The binder covers a mostly helical patch of its target, a DUF6922 domain-containing protein from Bacteroidota, where hydrophobic side chains lie beside acidic and amide ones. It is a nanobody, and it reaches this surface with its CDR2 and CDR3 loops.

Target: MEKNKIWFIHRILEYGLLRDWVFILKKYGIDEIAQIAINLKDLDKKTISLISVLSGVPKENFLCYNTEASNQKHWNLKKVNE

Starting nanobody: QVQLQESGGGLEQAGDSLRLSCAASGLTFSTSSFGWFRQAPGKEREFVAYISKSGVFTYYTNSVKGRFTISRDNAKNTVYLQMNSLKPEDTAVYYCARGIRYGPIDTEEGYDYWGQGTQVTVSS

Computed backbone of the complex, before any changes:
């Protein structure tokens, strides 16, 4: 049970409804949610932005922000060249 | 002055268990996260385990998952590493470290205070 709490938080951040977000934020606090989120390998851009606003942590601190920015840059270069 | 003091290291046989302790002082323990790192002879120091300030969230390097358990006792200002099913590859100096707020959890740059280390030796 306890060994999967990071996985549980990850699923809520990716797929959860607003009330799921309210639940984990009330239960664990934005500080711990943000600490987990910056270290996750997979988060979409909107989720990163929301947690950044709520916590005050810059988007650049998120591990997957640089990966998504790189992927977006690659995608945008394809669109421009086509 | 922040101080972290590891203890509980020793010589063990493969398959045995050992519990390390890290006594912390000079900090607000209940709002600090912690990690354990280890350094084998001739190798770089590597991440072992992390525990969040609430104790709710833990994270482990793959080679120790299912064998090691990090925990904390806020009443004693102490972090523990329970090491089960020890292997010769676990032989190292083990370090306790205090996490930087919003730092990376599995690299040394996420930690600002370090203990002196305790030796763990596992013979085959």
């Amino acid at each position: 049970m306890e060994k999967n709490k990071i996985w549980f938080i990850h699923r809520i951040l990716e797929y959860g409804l607003l009330r799921d977000w309210v639940f984990i934020l009330k239960k664990y606090g934005i500080d711990e949610i943000a600490q987990i989120a910056i270290n996750l390998k997979d988060l979409d851009k909107k989720t990163i932005s929301l947690i950044s606003v709520l916590s005050g942590v810059p988007k650049e601190n998120f591990l997957c922000y640089n990966t998504e920015a790189s992927n977006q840059k690659h995608w945008n270069l394809k669109k421009v060249n086509e | 002055q922040v101080q972290l003091q590891e203890s509980g290291g020793g010589l063990e046989q493969a398959g045995d268990s050992l519990r390390l302790s890290c006594a912390a002082s000079g900090l607000t323990f209940s709002t600090s996260s912690f990690g354990w790192f280890r350094q084998a002879p001739g190798k770089e120091r590597e991440f072992v385990a992390y525990i969040s300030k609430s104790g709710v969230f833990t994270y482990y390097t793959n080679s120790v998952k299912g064998r090691f358990t990090i925990s904390r006792d806020n009443a004693k200002n102490t972090v523990y590493l329970q090491m089960n099913s020890l292997k010769p590859e676990d032989t190292a100096v083990y370090y306790c470290a205090r996490g930087i707020r919003y730092g990376p959890i599995d690299t040394e740059e996420g930690y600002d205070y370090w203990g002196q280390g305790t030796q763990v030796t596992v013979s085959s």

Numbering runs sequentially along each chain, with no antibody scheme, and residues belong to the nanobody unless assigned to the target. Every structure and effect described here is computed, not measured.

## Position 99

What does G99A do at the base of CDR3? It is predicted to destabilize the complex, and the modelled placement becomes uncertain. G99 has no steady target contact, so contacts don't explain this; the loop may need glycine's flexibility.

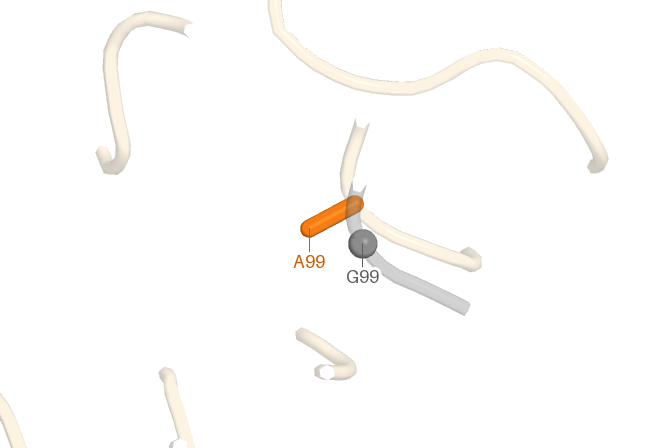
G99A, with no target residue close enough to draw; close-ups show old side chains in gray, new ones in orange and target residues in blue. Only one of the repeated predictions is pictured each time, with dashes for its possible hydrogen bonds; only those that persist from model to model count as bonds in the text.

## Position 105

How does I105G fare in CDR3? The calculation strongly disfavors it and finds no reliable binding mode. I105 lies against target N39 and hydrogen-bonds to it through the backbone. Glycine removes that side-chain packing and probably loosens the loop.

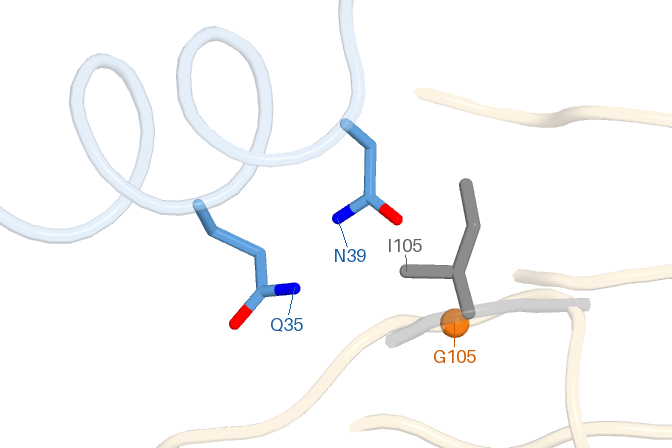
I105G overlaid on the earlier pose, near target Q35 and N39.

## Positions 99 and 100

What about G99A/I100T, both in CDR3? The pair is predicted to be very harmful, leaving the arrangement unresolved. I100 only grazes target Q35, but the loss exceeds that of G99A alone, suggesting that the smaller, polar threonine adds a cost.

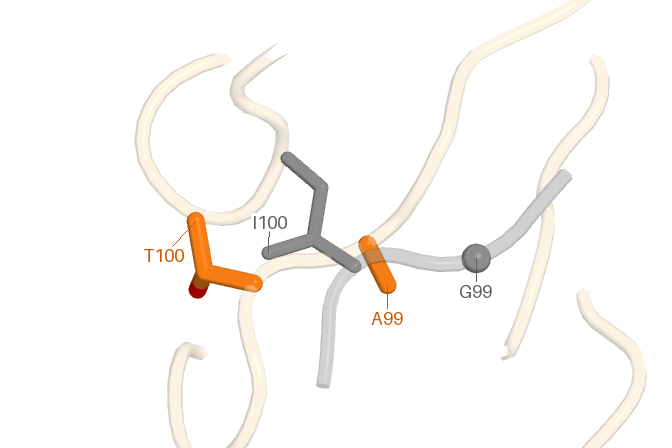
G99A/I100T, with no target residue close enough to draw.

## Positions 57 and 102

What happens when F57L/Y102S replaces an aromatic in each loop? It is predicted to destabilize the complex greatly, with no dependable docking. In CDR2, F57 nestles against target K5, I6, I9, Y28, E32 and I36. In CDR3, Y102 hydrogen-bonds to target D31 and Q35 and also packs against A34 and V57. Smaller side chains plausibly cover too little, though either substitution could be responsible.

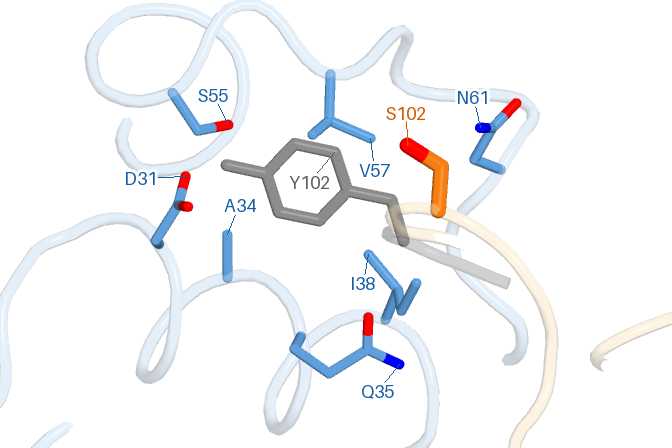
Y102S overlaid on the earlier pose, near target D31, A34, Q35 and V57.

## Positions 107 and 112

How does T107R/D112A fare later in CDR3? The calculation favors it, making it the running best. Neither original residue holds a steady contact; now R107 brushes target L63, while A112 stays clear. So little contact hardly explains the gain, though a more positive loop might suit a patch bearing target D31 and E32.

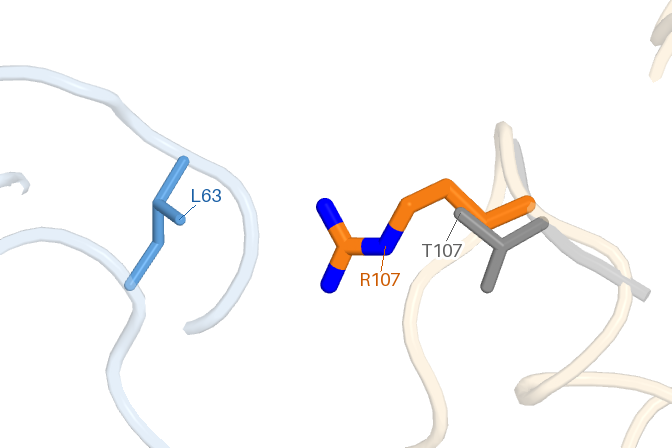
T107R beside target L63.

## Positions 50 and 101

What does Y50W/R101P, spanning CDR2 and CDR3, do? It is predicted to stabilize the complex and joins T107R/D112A in the running best. Y50 only skims target Q35, whereas the broader W50 presses against Q35 and I36. P101 gives up arginine's salt bridge to target D31 and just reaches Q35, while Y102 gains a backbone hydrogen bond to target N61. Better packing, a stiffer loop or both may outweigh the lost salt bridge.

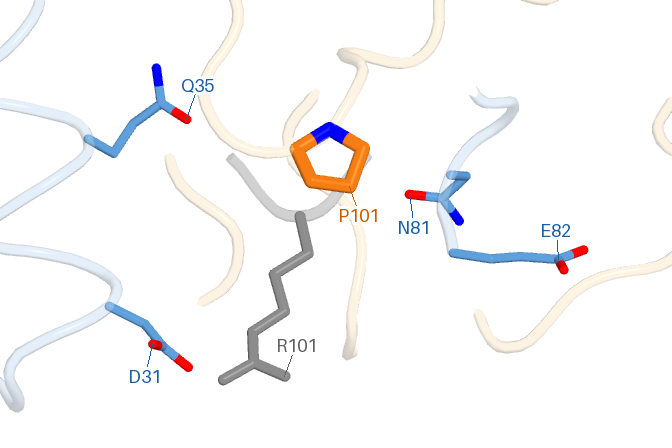
R101P near target D31 and Q35.

## Positions 50 and 57

What if W50Y/F57Y puts two tyrosines in CDR2? This is predicted to be very harmful, and the model cannot place the nanobody with confidence. The reversion shrinks the ring against target Q35 and I36, while Y57 brings a hydroxyl into largely hydrophobic surroundings. Either could be costly.

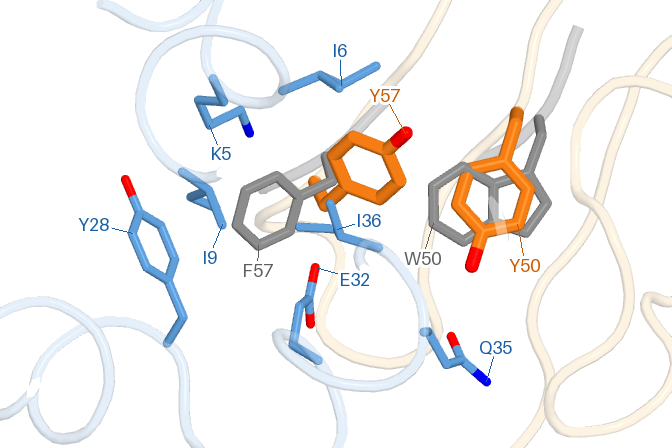
W50Y/F57Y among target I6, I9, Y28, Q35 and I36.

## Positions 50 and 100

How does W50Y/I100L fare? The calculation strongly disfavors it, again without a trustworthy structure. W50 packs against target Q35 and I36, while I100 hardly reaches Q35. Both reversions to tyrosine do badly, hinting that tryptophan matters in this background, but each comes with another substitution.

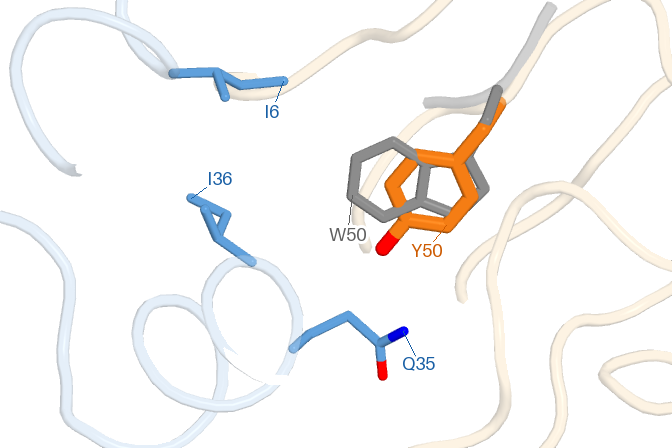
W50Y near target I6, Q35 and I36.

## Position 104

What does P104L do in the middle of CDR3? It is predicted to be helpful and is carried into the running best. Proline only brushes target N39, whereas leucine makes a hydrophobic contact with target L63. Y102 gains packing on target I38 and G103 a backbone hydrogen bond to N39, though Y102 loses its bond to target N61. The loop seems to settle more snugly.

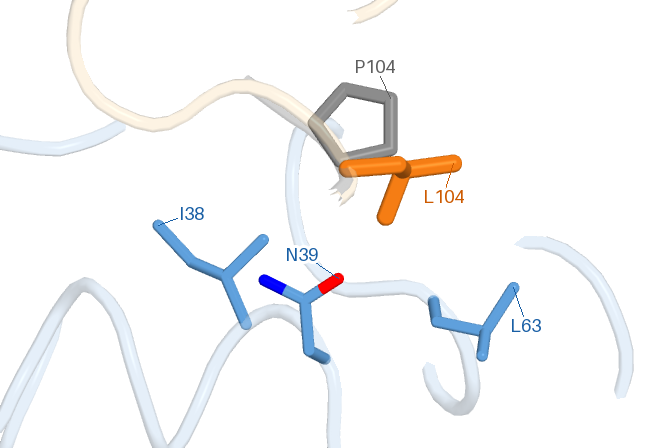
P104L near target I38, N39 and L63.

## Positions 100 and 103

What is the effect of I100T/G103Y in CDR3? It is predicted to destabilize the complex severely, leaving the orientation in doubt. The G103 backbone hydrogen-bonds to target Q35 and N39, an approach that a bulky ring could obstruct. I100T, at the fringe of Q35, is already suspect and may contribute.

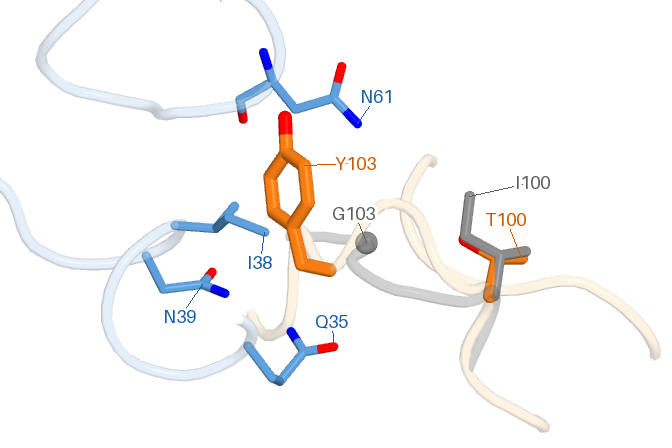
I100T/G103Y overlaid on the earlier pose, near target Q35, I38 and N39.

## Positions 102 and 103

How about the smaller changes of Y102H/G103S? They are predicted to be very harmful, and no convincing fit emerges. Histidine may fall short of tyrosine's hydrogen bond to target D31, while serine could crowd the backbone's approach to target Q35 and N39.

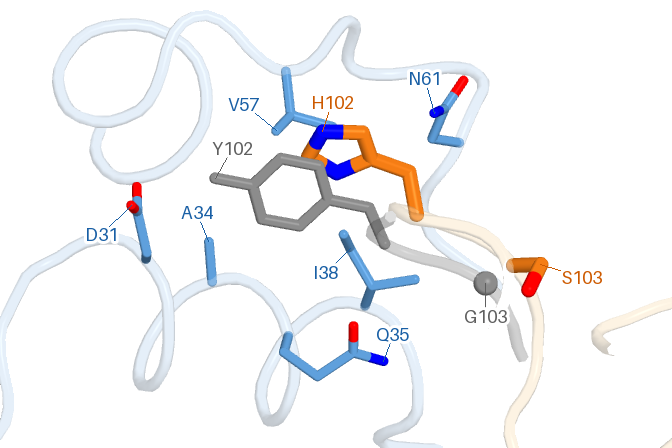
Y102H/G103S overlaid on the earlier pose, near target D31, Q35 and I38.

## Positions 57 and 107

What does F57V/R107M do across the two loops? The calculation disfavors it heavily and cannot settle on a complex. Valine probably underfills the space among target I6, I9, Y28 and I36. R107 has only a glancing contact with target L63, but losing its charge could matter too.

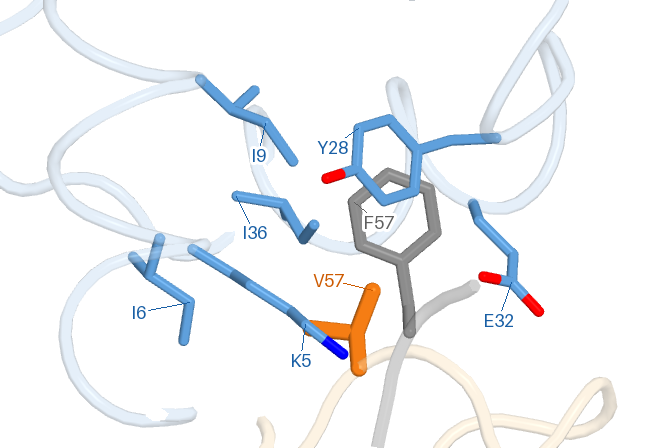
F57V among target I6, I9, Y28 and I36.

## Position 32

How does S32Y fare in CDR1? It is predicted to be harmless but no improvement, so it is not kept. Neither side chain steadily meets the target. L104 loses its packing on target L63, suggesting that this contact alone does not account for the benefit of P104L.

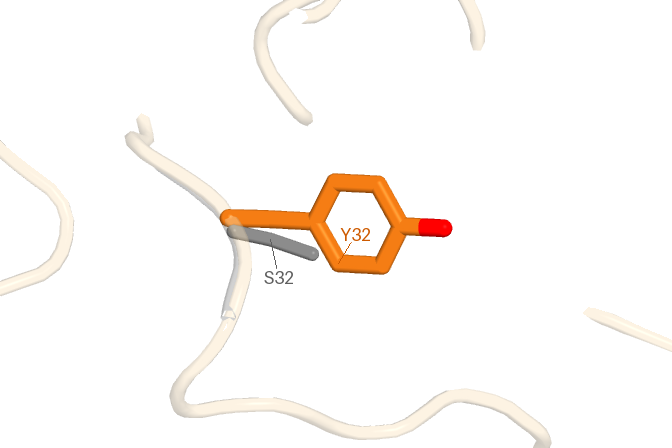
S32Y, with no target residue close enough to draw.

## Positions 57 and 103

What comes of F57Y/G103Y? It is predicted to destabilize the complex sharply, with no reliable placement. The hydroxyl may suit target I6, I9 and I36 poorly, and the new CDR3 ring may crowd target Q35 and N39. Neither substitution is tested alone.

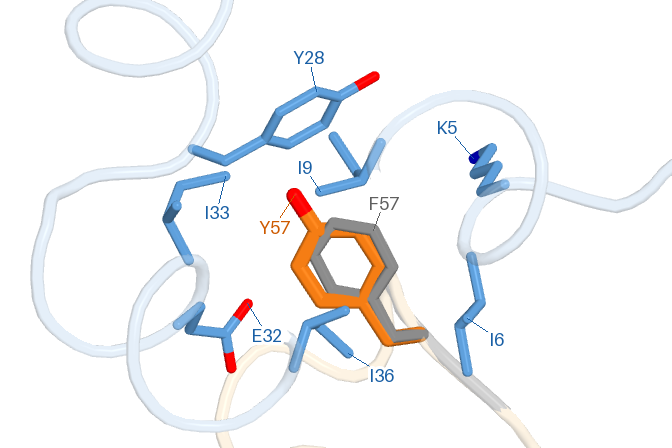
F57Y overlaid on the earlier pose, among target I6, I9, Y28 and I36.

## Position 105 again

What does a charge do here, in I105D? The calculation strongly disfavors it. Aspartate keeps both the packing and the backbone hydrogen bond with target N39, but its neighbors lose contacts: Y102 with target I38, G103 with N39 and L104 with L63. Together with I105G, this suggests that a bulky hydrophobic side chain holds the loop in position.

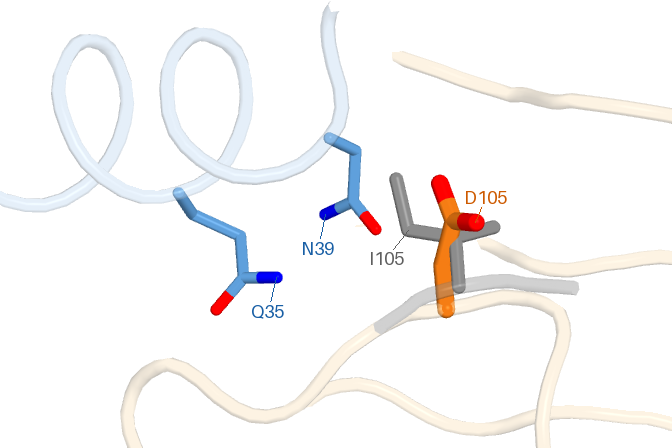
I105D near target Q35 and N39.

## Position 108

What if E108A removes a charge from CDR3? The predicted effect is neutral, and the running best stands. Neither residue has a lasting target contact, and removing negative charge is evidently no general route to improvement.

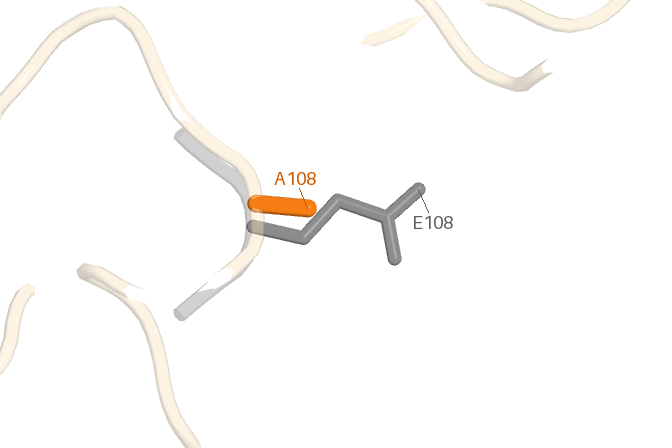
E108A, with no target residue close enough to draw.

## Positions 102 and 104

How does Y102D/L104F fare? It is predicted to be very harmful, and the modelled docking is unreliable. Aspartate discards the ring lying against target A34, I38 and V57 and risks repelling target D31. Phenylalanine may also fit less well beside target L63.

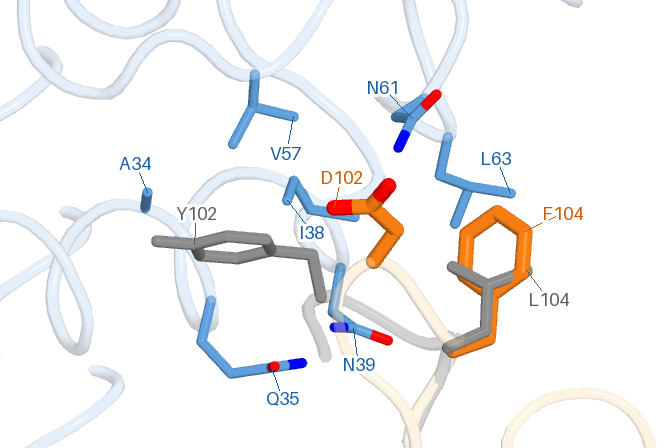
Y102D/L104F overlaid on the earlier pose, near target I38, V57 and L63.

## Positions 52 and 104

What happens with S52D/L104Q, one substitution in each loop? The calculation disfavors it by a wide margin and yields no clear binding geometry. S52 hydrogen-bonds to target E32, which aspartate would likely repel, while glutamine offers target L63 a more polar partner.

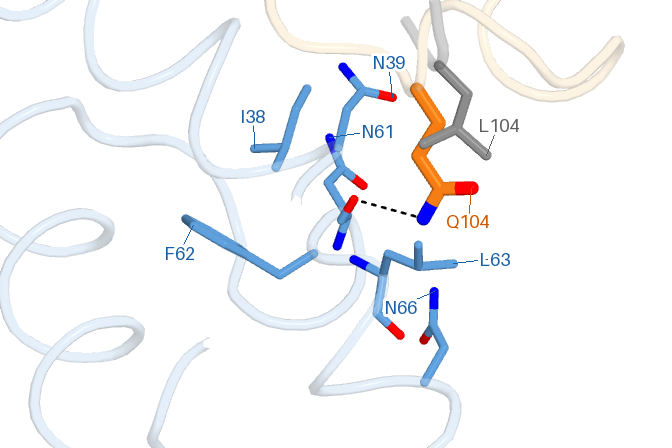
L104Q near target I38, N39 and L63.

## Positions 54 and 102

What does S54F/Y102K do? It is predicted to destabilize the complex greatly, leaving the nanobody's position uncertain. Phenylalanine cannot make the side-chain hydrogen bond from S54 in CDR2 to target E32. Lysine could pair with target D31, but probably cannot replace tyrosine's broad packing.

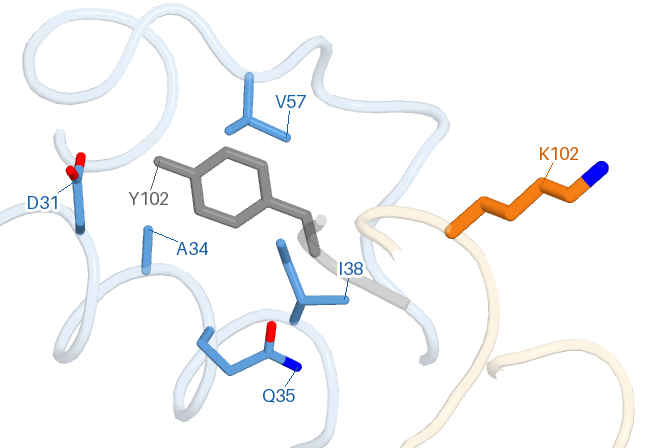
Y102K overlaid on the earlier pose, near target D31, A34, Q35, I38 and V57.

## What this target wants

The best design overall carries Y50W/R101P/P104L/T107R/D112A. The calculation favors it far above the start and is confident in its interface.

Final nanobody: QVQLQESGGGLEQAGDSLRLSCAASGLTFSTSSFGWFRQAPGKEREFVAWISKSGVFTYYTNSVKGRFTISRDNAKNTVYLQMNSLKPEDTAVYYCARGIPYGLIDREEGYAYWGQGTQVTVSS

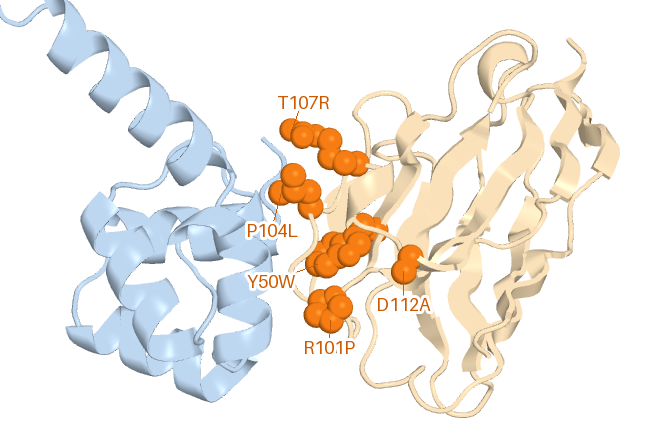
The final complex, with the target pale blue, the binder pale orange and side chains that differ from the start as orange spheres.

In CDR2, the predictions favor large hydrophobic rings: F57 against target I6, I9, Y28 and I36, and W50 against Q35 and I36, with V56 and Y59 packing nearby. Small hydroxyl side chains at S52 and S54 hydrogen-bond to target E32, and K53 pairs with target D31.

In CDR3, they favor tyrosine at 102 to combine packing with a hydrogen bond to target D31, glycine at 103 to bring the backbone to target Q35 and N39, and aliphatic side chains at 104 and 105, beside target L63 and N39. G99 is worth keeping despite having no steady contact, while positions 32 and 108 tolerate the changes tried.

The predictions argue against glycine or aspartate at 105, and against replacing F57, Y102 or G103, crowding 54, or placing an acid near target D31 or E32. Apart from position 105, those warnings rest on paired substitutions, so the blame on any single position remains an inference.